# Changes to a nanobody designed against an actinomycete glutaredoxin

The target was a glutaredoxin from Actinomycetes.

Target sequence: MAEGVRGAVLVTLSDREDAEELAEQLLEQGYEPCLVHRDMLAGEDDAEDVDWVIEVHTGPHGGPAVFDEPHLAALAEDYGGFAAAE

Starting nanobody (the binder), numbered sequentially rather than by an antibody scheme: QVQLVESGGGLVRTGGSLRLSCAASGSTSSRASMKWYRQAPGLQREWIATIRRSGRTDYASSVEGRFTGSRENEETVYLYLNNLEPEDTAVYYCEVRIARYGRSYWGQGTQVTVSS

This is the structural model for those sequences.
Amino acid sequence: MAEGVRGAVLVTLSDREDAEELAEQLLEQGYEPCLVHRDMLAGEDDAEDVDWVIEVHTGPHGGPAVFDEPHLAALAEDYGGFAAAE
Amino acid sequence: QVQLVESGGGLVRTGGSLRLSCAASGSTSSRASMKWYRQAPGLQREWIATIRRSGRTDYASSVEGRFTGSRENEETVYLYLNNLEPEDTAVYYCEVRIARYGRSYWGQGTQVTVSS
């Protein structure tokens, strides 16, 4: 079975624990899974200034998270981050 | 687009206290996590504290229990320095990284000098 990454939203923040906290809030709102990892595409000078990504796949409506992209973008912007469909 | 201004530094005796402030202006109206660093003469810059959007704070072990960070509002954080020692003498900087802009912003620093 071929799986393409479709309908996910990547939320990028500048702090790991902020990303983990927002991921927990999203889980409480019904998003699932919410996977937090380091952003491998950011500049990595000294690793002190790396970004963190929350991968958000399915929304509380049962469909792809991209249907909620405006909501996810608004949450990201409140942290100084951004959201992008994958 | 983002400016940070630290204030509150000065000369104090060992055992004294100071409150440092970091005020952000420009596009930081969101409550991105803000960090405090210090740099003593001849030493590398040292992370001191992180004040997160939620209000949660973390501290370097060298200052835990003596320094307290707090967020006043979306643009201003404080760092309370208590029981200061001569080894705390340094320029204190605040920093914020805004992922949407892909960069970090730093203040010019505020000098703290602790006399014996």

All structures and effects on binding are computed predictions, not measurements.

## Ser33Arg and Arg52Ala

In the binder, Ser33 of CDR1 packed on target Asp15 and hydrogen-bonded to Asp18, while Arg52 of CDR2 formed salt bridges with Asp15 and Glu17. With Ser33Arg and Arg52Ala in place, the binder was predicted to fall far short of the starting design, which was retained. The mutant could not be placed reliably on the target. Losing the Arg52 salt bridges was a plausible cause.

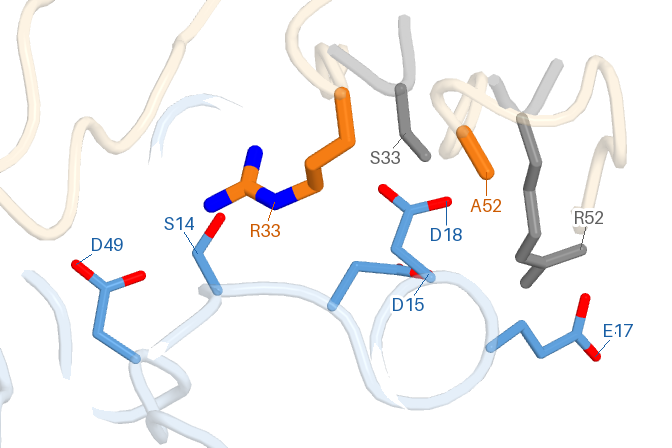
Ser33Arg and Arg52Ala near Asp15, Glu17 and Asp18, with old side chains gray, new ones orange and target residues blue. Dashes in these pictures mark polar contacts in a single prediction; the text counts only contacts that most of the models share.

## Thr50Leu and Arg53Ile

In CDR2, Thr50 grazed target Asp15, and Arg53 packed on Asp78 and Tyr79, forming a salt bridge with the aspartate. Versus the starting design, this mutant was predicted to bind far worse and was dropped. Its position was uncertain, but isoleucine could not have supplied the charge that suited Asp78.

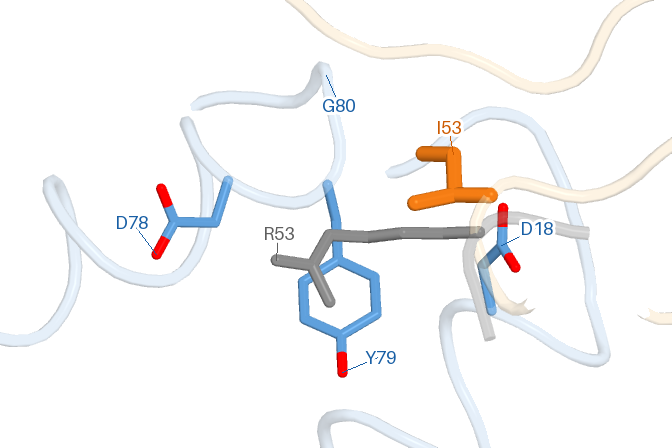
Arg53Ile near target Asp18, Asp78 and Tyr79.

## Ser33Asn and Ser54Glu

Ser33 contacted target Asp15 and Asp18, whereas Ser54 of CDR2 only brushed Glu21. These changes were thought to leave the binder less able to bind and were discarded. No dependable complex emerged; a glutamate near Glu21 may have been repelled.

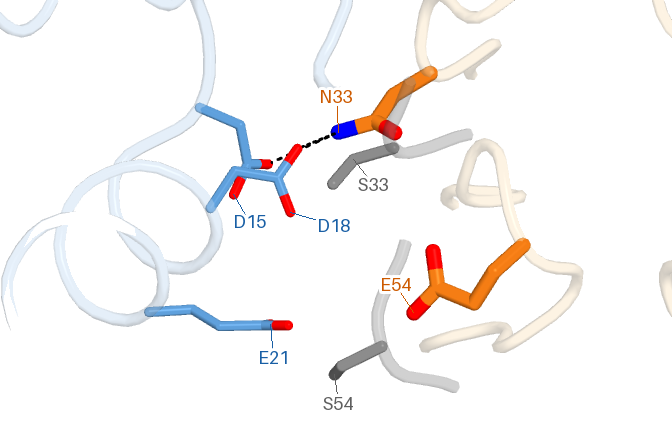
Ser33Asn and Ser54Glu near target Asp15, Asp18 and Glu21.

## Ser30Asn and Ser54Thr

Ser30 of CDR1 lay at the edge of target Glu77, Asp78 and Gly80, and Ser54 at the edge of Glu21. Engineered into the starting design, the pair loosened predicted binding and was not kept. The binding mode was unresolved, and the faint original contacts offered no explanation.

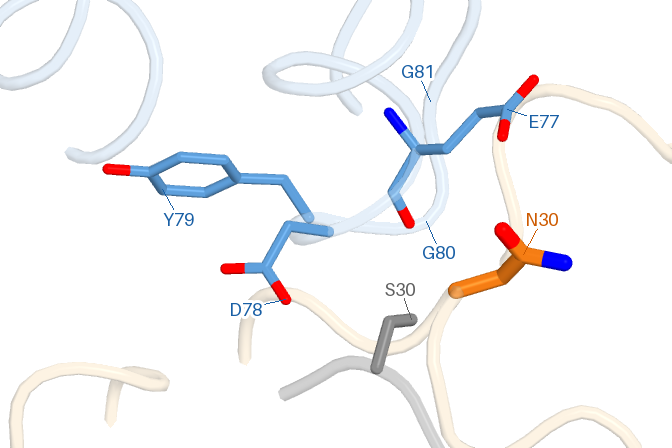
Ser30Asn, laid onto the earlier design's pose, near target Glu77, Asp78 and Gly80.

## Ala32Glu and Lys35Ser

In CDR1, Ala32 lightly touched target Tyr79, and Lys35 skirted Asp15 and Glu48. The computed verdict was strongly detrimental, so the starting design stood. No trustworthy pose was found. Adding an acid while removing a base probably suited this acidic surface poorly, and glutamate may also have been too large for position 32.

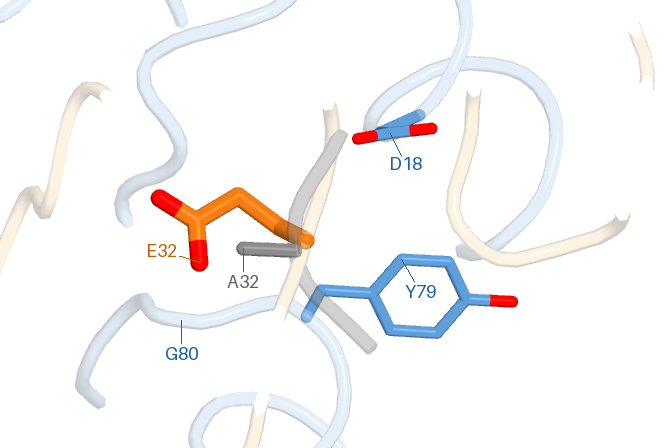
Ala32Glu near target Asp18, Tyr79 and Gly80.

## Arg56Lys and Arg97His

Arg56 of CDR2 formed salt bridges with target Glu17 and Glu21. Arg97 of CDR3 packed on and hydrogen-bonded to Ser14 and Asp49, and formed a salt bridge with Asp51. With both changes, the modelled association seemed to deteriorate, and they were set aside. The mutant's placement was doubtful. Histidine, shorter and mostly neutral, was probably a poor partner for Asp51.

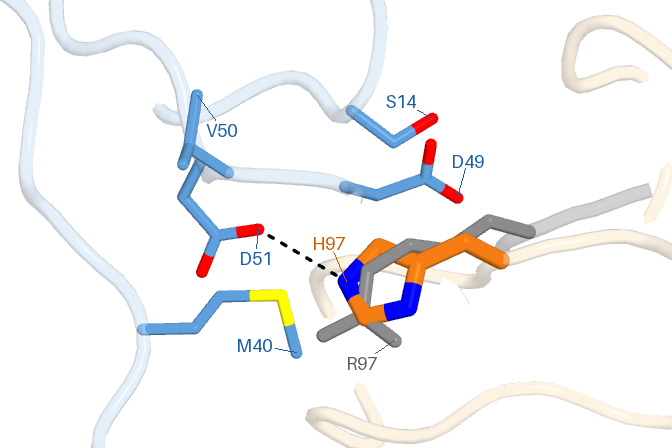
Arg97His near target Ser14, Asp49 and Asp51.

## Ser30Thr and Ser54Glu

Ser30 made marginal contact with target Glu77, Asp78 and Gly80, as did Ser54 with Glu21. With these changes in place, the binder was predicted to underperform the starting design, which remained in use. Its orientation was unclear. Glu54 had now appeared in two unfavorable mutants, consistent with charge repulsion, though never on its own.

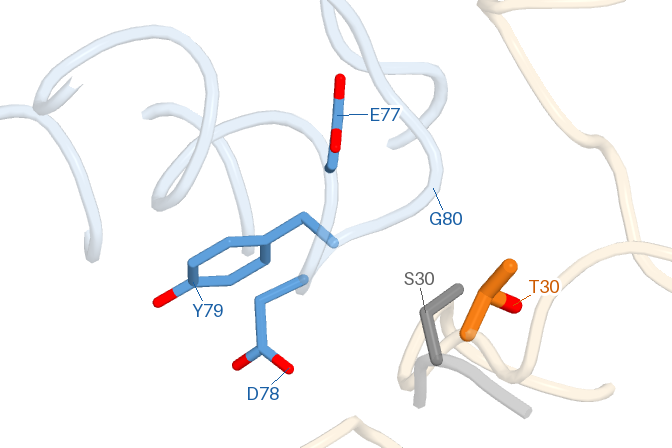
Ser30Thr near target Glu77, Asp78 and Gly80.

## Thr50Glu and Asp58Phe

Thr50 grazed target Asp15, and Asp58 of CDR2 sat close to the like charge of Glu17. Versus the starting design, the mutant was expected to bind far worse and was rejected. No reliable contacts could be read. Any relief near Glu17 may have been outweighed by an acid beside Asp15 or by the bulk of phenylalanine.

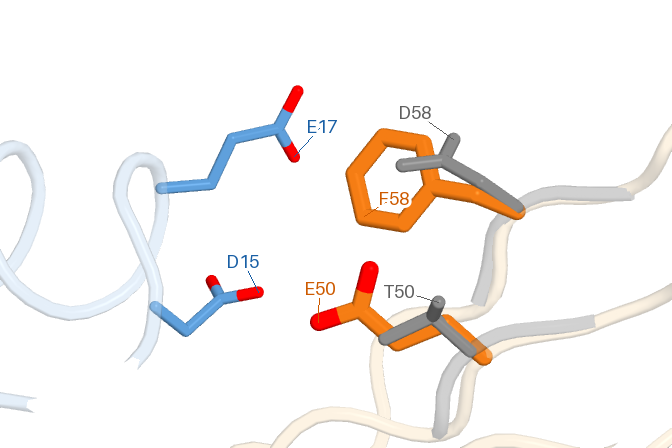
Thr50Glu and Asp58Phe, laid onto the earlier design's pose, near target Asp15 and Glu17.

## Arg56Gln and Ala99Pro

Arg56 paired with target Glu17 and Glu21. Ala99 of CDR3 packed on Thr12, Leu13 and Ser14 and shared a backbone hydrogen bond with Gly80. The changes were predicted to leave the binder better able to bind, and this mutant became the best design so far.

Gln56 only brushed Glu17, but Pro99 extended the alanine's packing to Asp51, Gly81 and Phe82. Binder Arg52 gained packing on Asp15, and Arg100 a salt bridge with Glu77. CDR3 lost its backbone hydrogen bonds to Ser14 and Gly80, along with the packing of Ile98 on Gly80. The rigid proline ring may have filled its site well enough to outweigh these losses, although neither change was tested alone.

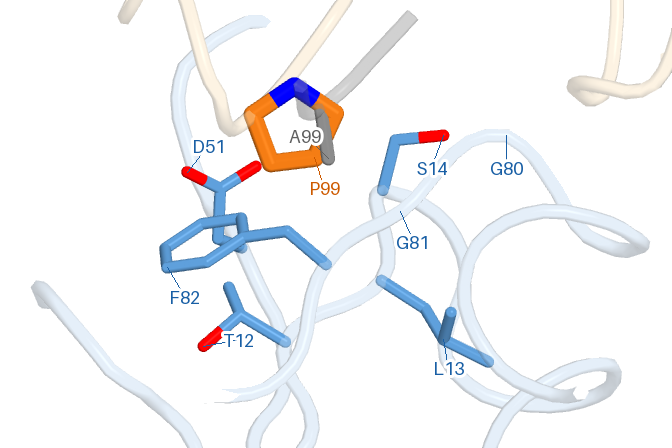
Ala99Pro among target Thr12, Leu13, Ser14, Asp51, Gly81 and Phe82.

## Arg31Phe and Ser104Ala

Arg31 of CDR1 now formed a salt bridge with target Asp78, while Ser104 of CDR3 had no persistent contact. Introduced into the best design so far, the changes greatly loosened predicted binding and were abandoned. The complex was poorly defined. Loss of the charge facing Asp78 was one likely factor, though the serine may also have mattered.

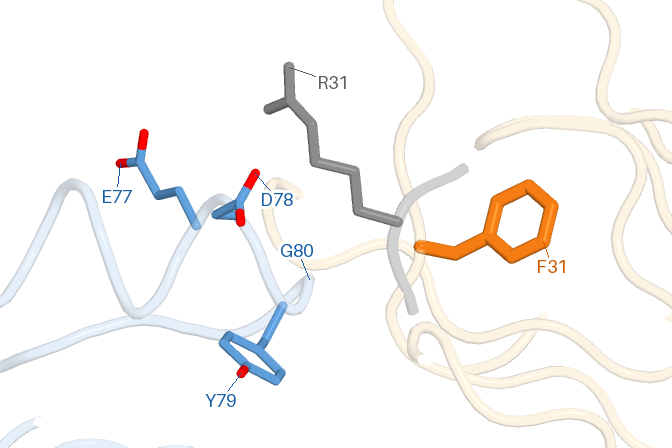
Arg31Phe, laid onto the earlier design's pose, near target Glu77, Asp78 and Tyr79.

## Arg53Tyr and Pro99Ile

Arg53 held target Asp78 through a salt bridge and a hydrogen bond to its backbone, and packed on it and Tyr79. Pro99 occupied the site between Thr12 and Phe82. The computed verdict was detrimental, and neither change was kept.

Tyr53 merely grazed Glu21. Ile99 restored the backbone bond to Gly80 but no longer packed on Ser14 or Asp51. Binder residues 29 to 31 gained hydrogen bonds to the backbone of Glu77 and Asp78, while Ser33 lost packing on Asp15 and Arg100 on Phe82. The new backbone bonds apparently did not compensate for the lost charge pairing and packing.

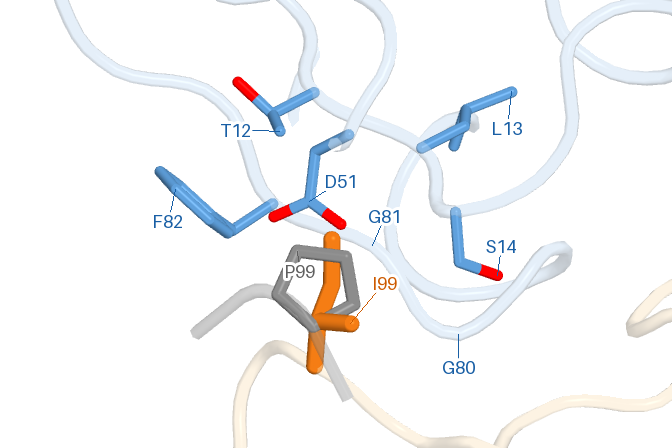
Pro99Ile among target Thr12, Leu13, Gly80, Gly81 and Phe82.

## Arg52Tyr and Gln56Asn

Arg52 packed on and formed salt bridges with target Asp15 and Glu17; Gln56 lightly touched Glu17. With these changes, the predicted association deteriorated, leaving the best design so far unchanged.

Tyr52 kept the packing without the salt bridges, and Asn56 remained peripheral. Binder Ser33 and Lys35 gained polar contacts with Asp15, and the Arg53 backbone with Asp18. The decline despite these gains suggested that position 52 needed charge as well as bulk.

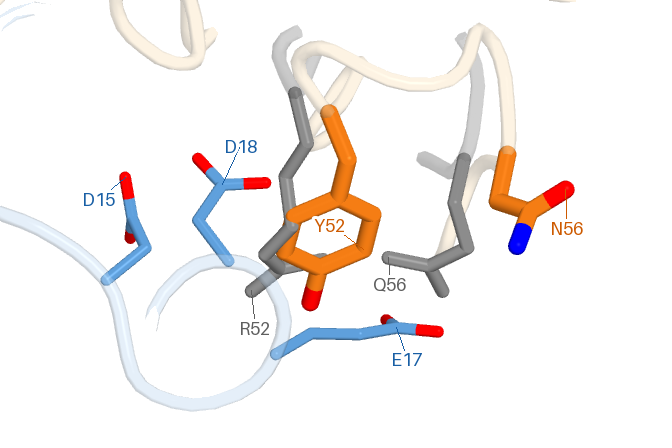
Arg52Tyr and Gln56Asn near target Asp15, Glu17 and Asp18.

## Ser30Ile and Ala32Gly

Ser30 had no lasting target contact at this stage, and Ala32 lay just within reach of target Ser14, Tyr79 and Gly80. With both changes in place, the binder was predicted to outbind the best design so far, and the mutant replaced it.

Ile30 made no stable contact either, and Gly32 still skimmed Tyr79 and Gly80. The contacts did not explain the gain. Glycine may have eased crowding or let CDR1 adopt a more suitable backbone shape.

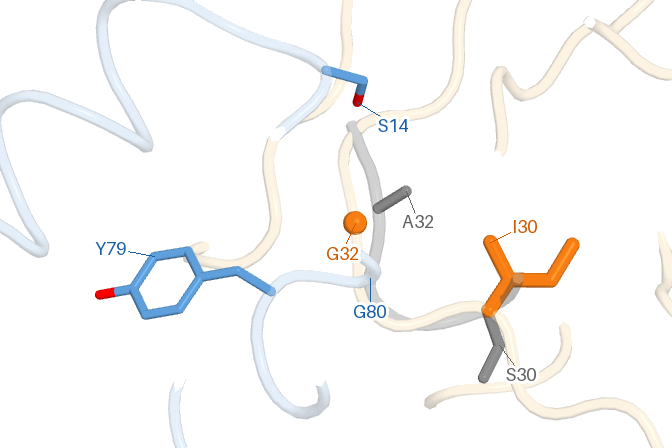
Ala32Gly and Ser30Ile, with target Ser14, Tyr79 and Gly80.

## Asp58Tyr and Glu95Arg

Both original residues faced like charges: Asp58 near target Glu17, and Glu95 of CDR3 near Asp49. Versus the best design so far, the mutant bound worse in the prediction and was not carried forward.

Tyr58 grazed Glu17. Arg95 formed a salt bridge with Asp49, packed on Glu48 and hydrogen-bonded to its backbone, while binder Arg52 gained salt bridges with Asp18 and Glu21. These seemingly favorable contacts left the decline unexplained.

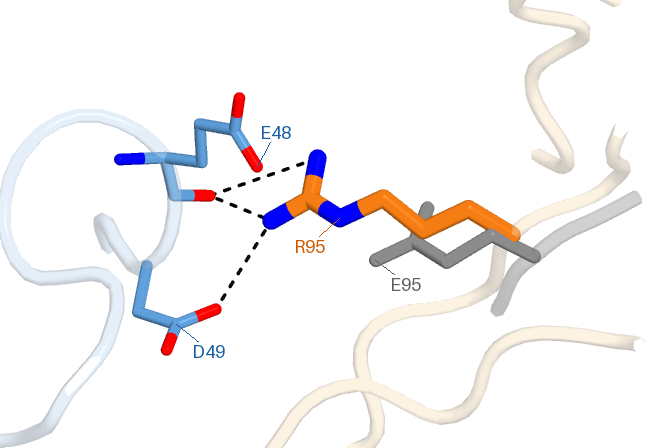
Glu95Arg near target Glu48 and Asp49.

## Arg31Tyr and Arg53Glu

Both arginines packed on target Asp78. Arg31 formed a salt bridge with it, while Arg53 hydrogen-bonded to its backbone and also lay against Tyr79. The changes were thought to leave the binder far less able to bind and were discarded. No credible arrangement was obtained. Replacing both positive charges and bringing an acid toward Asp78 probably turned attraction into repulsion.

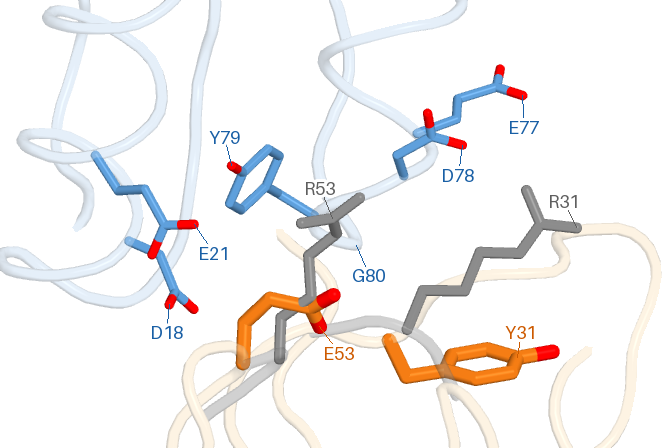
Arg53Glu and Arg31Tyr near target Glu77, Asp78 and Tyr79.

## Arg31Lys and Gly32Leu

Arg31 was paired with target Asp78, and Gly32 lay close to Tyr79 and Gly80. Engineered into the best design so far, the changes sharply loosened predicted binding and were dropped. The mutant had no well-defined position. Because lysine preserved the charge, crowding by leucine was the more obvious suspect, though a need for arginine itself was not excluded.

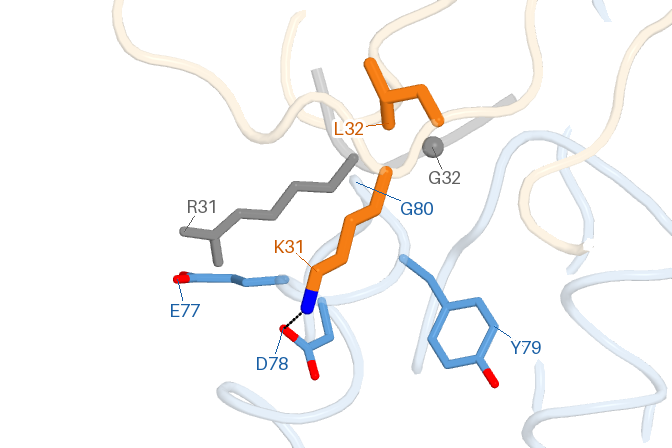
Arg31Lys and Gly32Leu near target Asp78, Tyr79 and Gly80.

## Gly32Val and Asp58His

Gly32 skimmed target Tyr79 and Gly80, and Asp58 remained near Glu17. The computed verdict was strongly detrimental, and the best design so far stood. The interface could not be modelled with confidence. Branched valine may have been too bulky at position 32, although every mutant replacing Asp58 had also fared poorly.

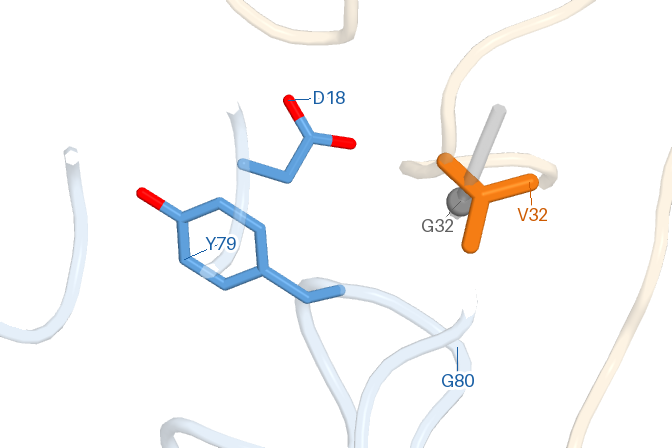
Gly32Val near target Asp18, Tyr79 and Gly80.

## Ser33Arg and Ser54Tyr

Ser33 packed on target Asp15 and hydrogen-bonded to Asp18, while Ser54 had no consistent contact. With these changes, the modelled association seemed to improve, and the mutant became the best design so far.

Arg33 kept the packing on Asp15 and reached Asp49 to form a salt bridge. Tyr54 hydrogen-bonded to Asp78 and packed on Tyr79. The backbone of binder Arg53 gained a hydrogen bond to Asp18, while Arg97 lost packing on Asp49. Both longer side chains plausibly helped by reaching partners that serine could not. Ser33Arg had earlier fared badly alongside Arg52Ala, which pointed to the loss of Arg52 as the problem there, although the background also differed.

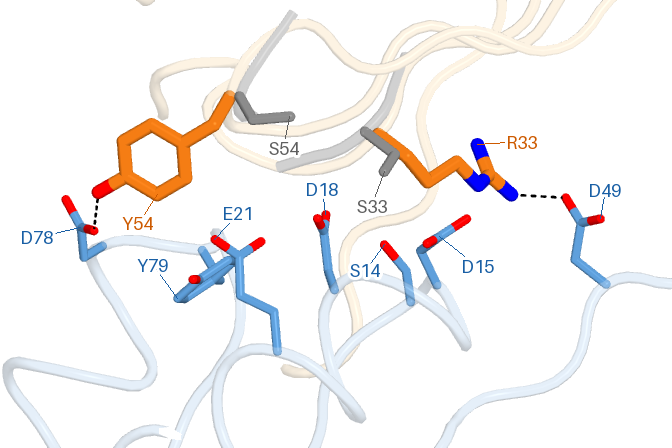
Ser33Arg and Ser54Tyr near target Asp15, Asp49, Asp78 and Tyr79.

## Gly32Ala and Ser104His

Gly32 bordered target Tyr79 and Gly80, and Ser104 grazed Asp49. With these changes in place, the binder was predicted to fall far below the best design so far, and they were rejected.

Ala32 added only a faint contact with Ser14, and His104 still just brushed Asp49, so the contacts did not account for so large a loss. The result fitted a preference for glycine at position 32, but both mutants replacing Ser104 had also fared very poorly.

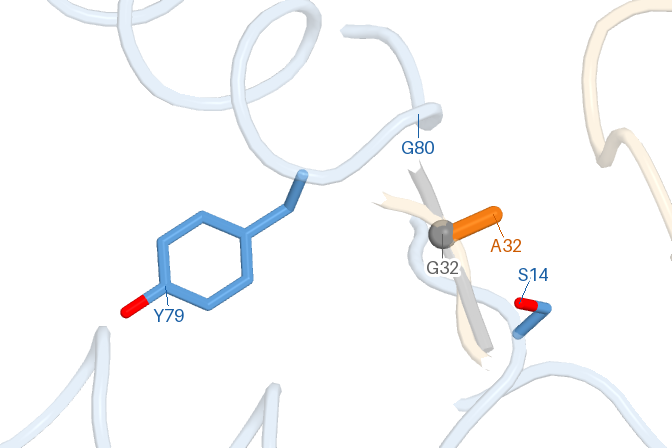
Gly32Ala near target Ser14, Tyr79 and Gly80.

## The final design

The best design overall carried Ser30Ile, Ala32Gly, Ser33Arg, Ser54Tyr, Arg56Gln and Ala99Pro. It was predicted to bind far better than the starting design, with a confidently modelled interface.

Final sequence: QVQLVESGGGLVRTGGSLRLSCAASGSTSIRGRMKWYRQAPGLQREWIATIRRYGQTDYASSVEGRFTGSRENEETVYLYLNNLEPEDTAVYYCEVRIPRYGRSYWGQGTQVTVSS

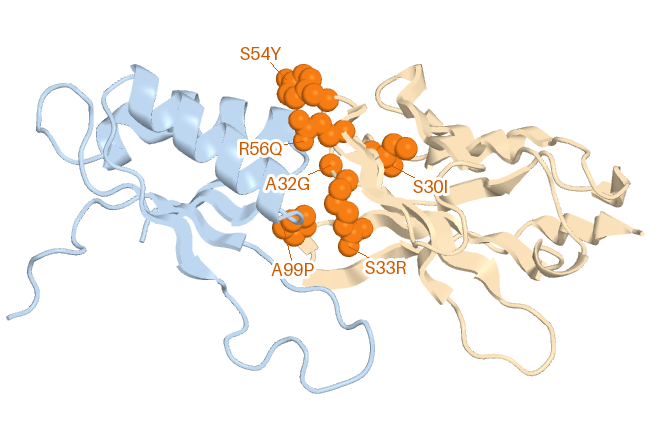
The final complex, with the target pale blue, the binder pale orange and side chains that differ from the start as orange spheres.

## What the predictions favored against this target

Since all changes came in pairs, preferences at single positions remained inferences. The predictions favored positive side chains placed against the target's acidic patches. Binder Arg52 paired with Asp15 and Glu17, Arg33 and Lys35 with Asp49, Arg97 with Asp51, and Arg100 with Glu77. Arg53 paired with Asp78, while Arg31 packed on that residue and hydrogen-bonded to the Glu77 backbone.

Shape also appeared to matter. The favored residues were proline at 99, against target Thr12 to Ser14, Asp51, Gly81 and Phe82; tyrosine at 54, offering a ring to Tyr79 and a hydrogen bond to Asp78; and glycine at 32, beside Tyr79 and Gly80.

The predictions argued against replacing the arginines at 31, 52, 53 or 97, enlarging residue 32, or introducing acids at 32, 50, 53 or 54. More tentatively, they favored retaining Ser104. Charge was not a complete guide: the Arg56 salt bridges were dispensable alongside Pro99, and no mutant replacing Asp58 or Glu95 improved predicted binding, although both faced like charges on the target.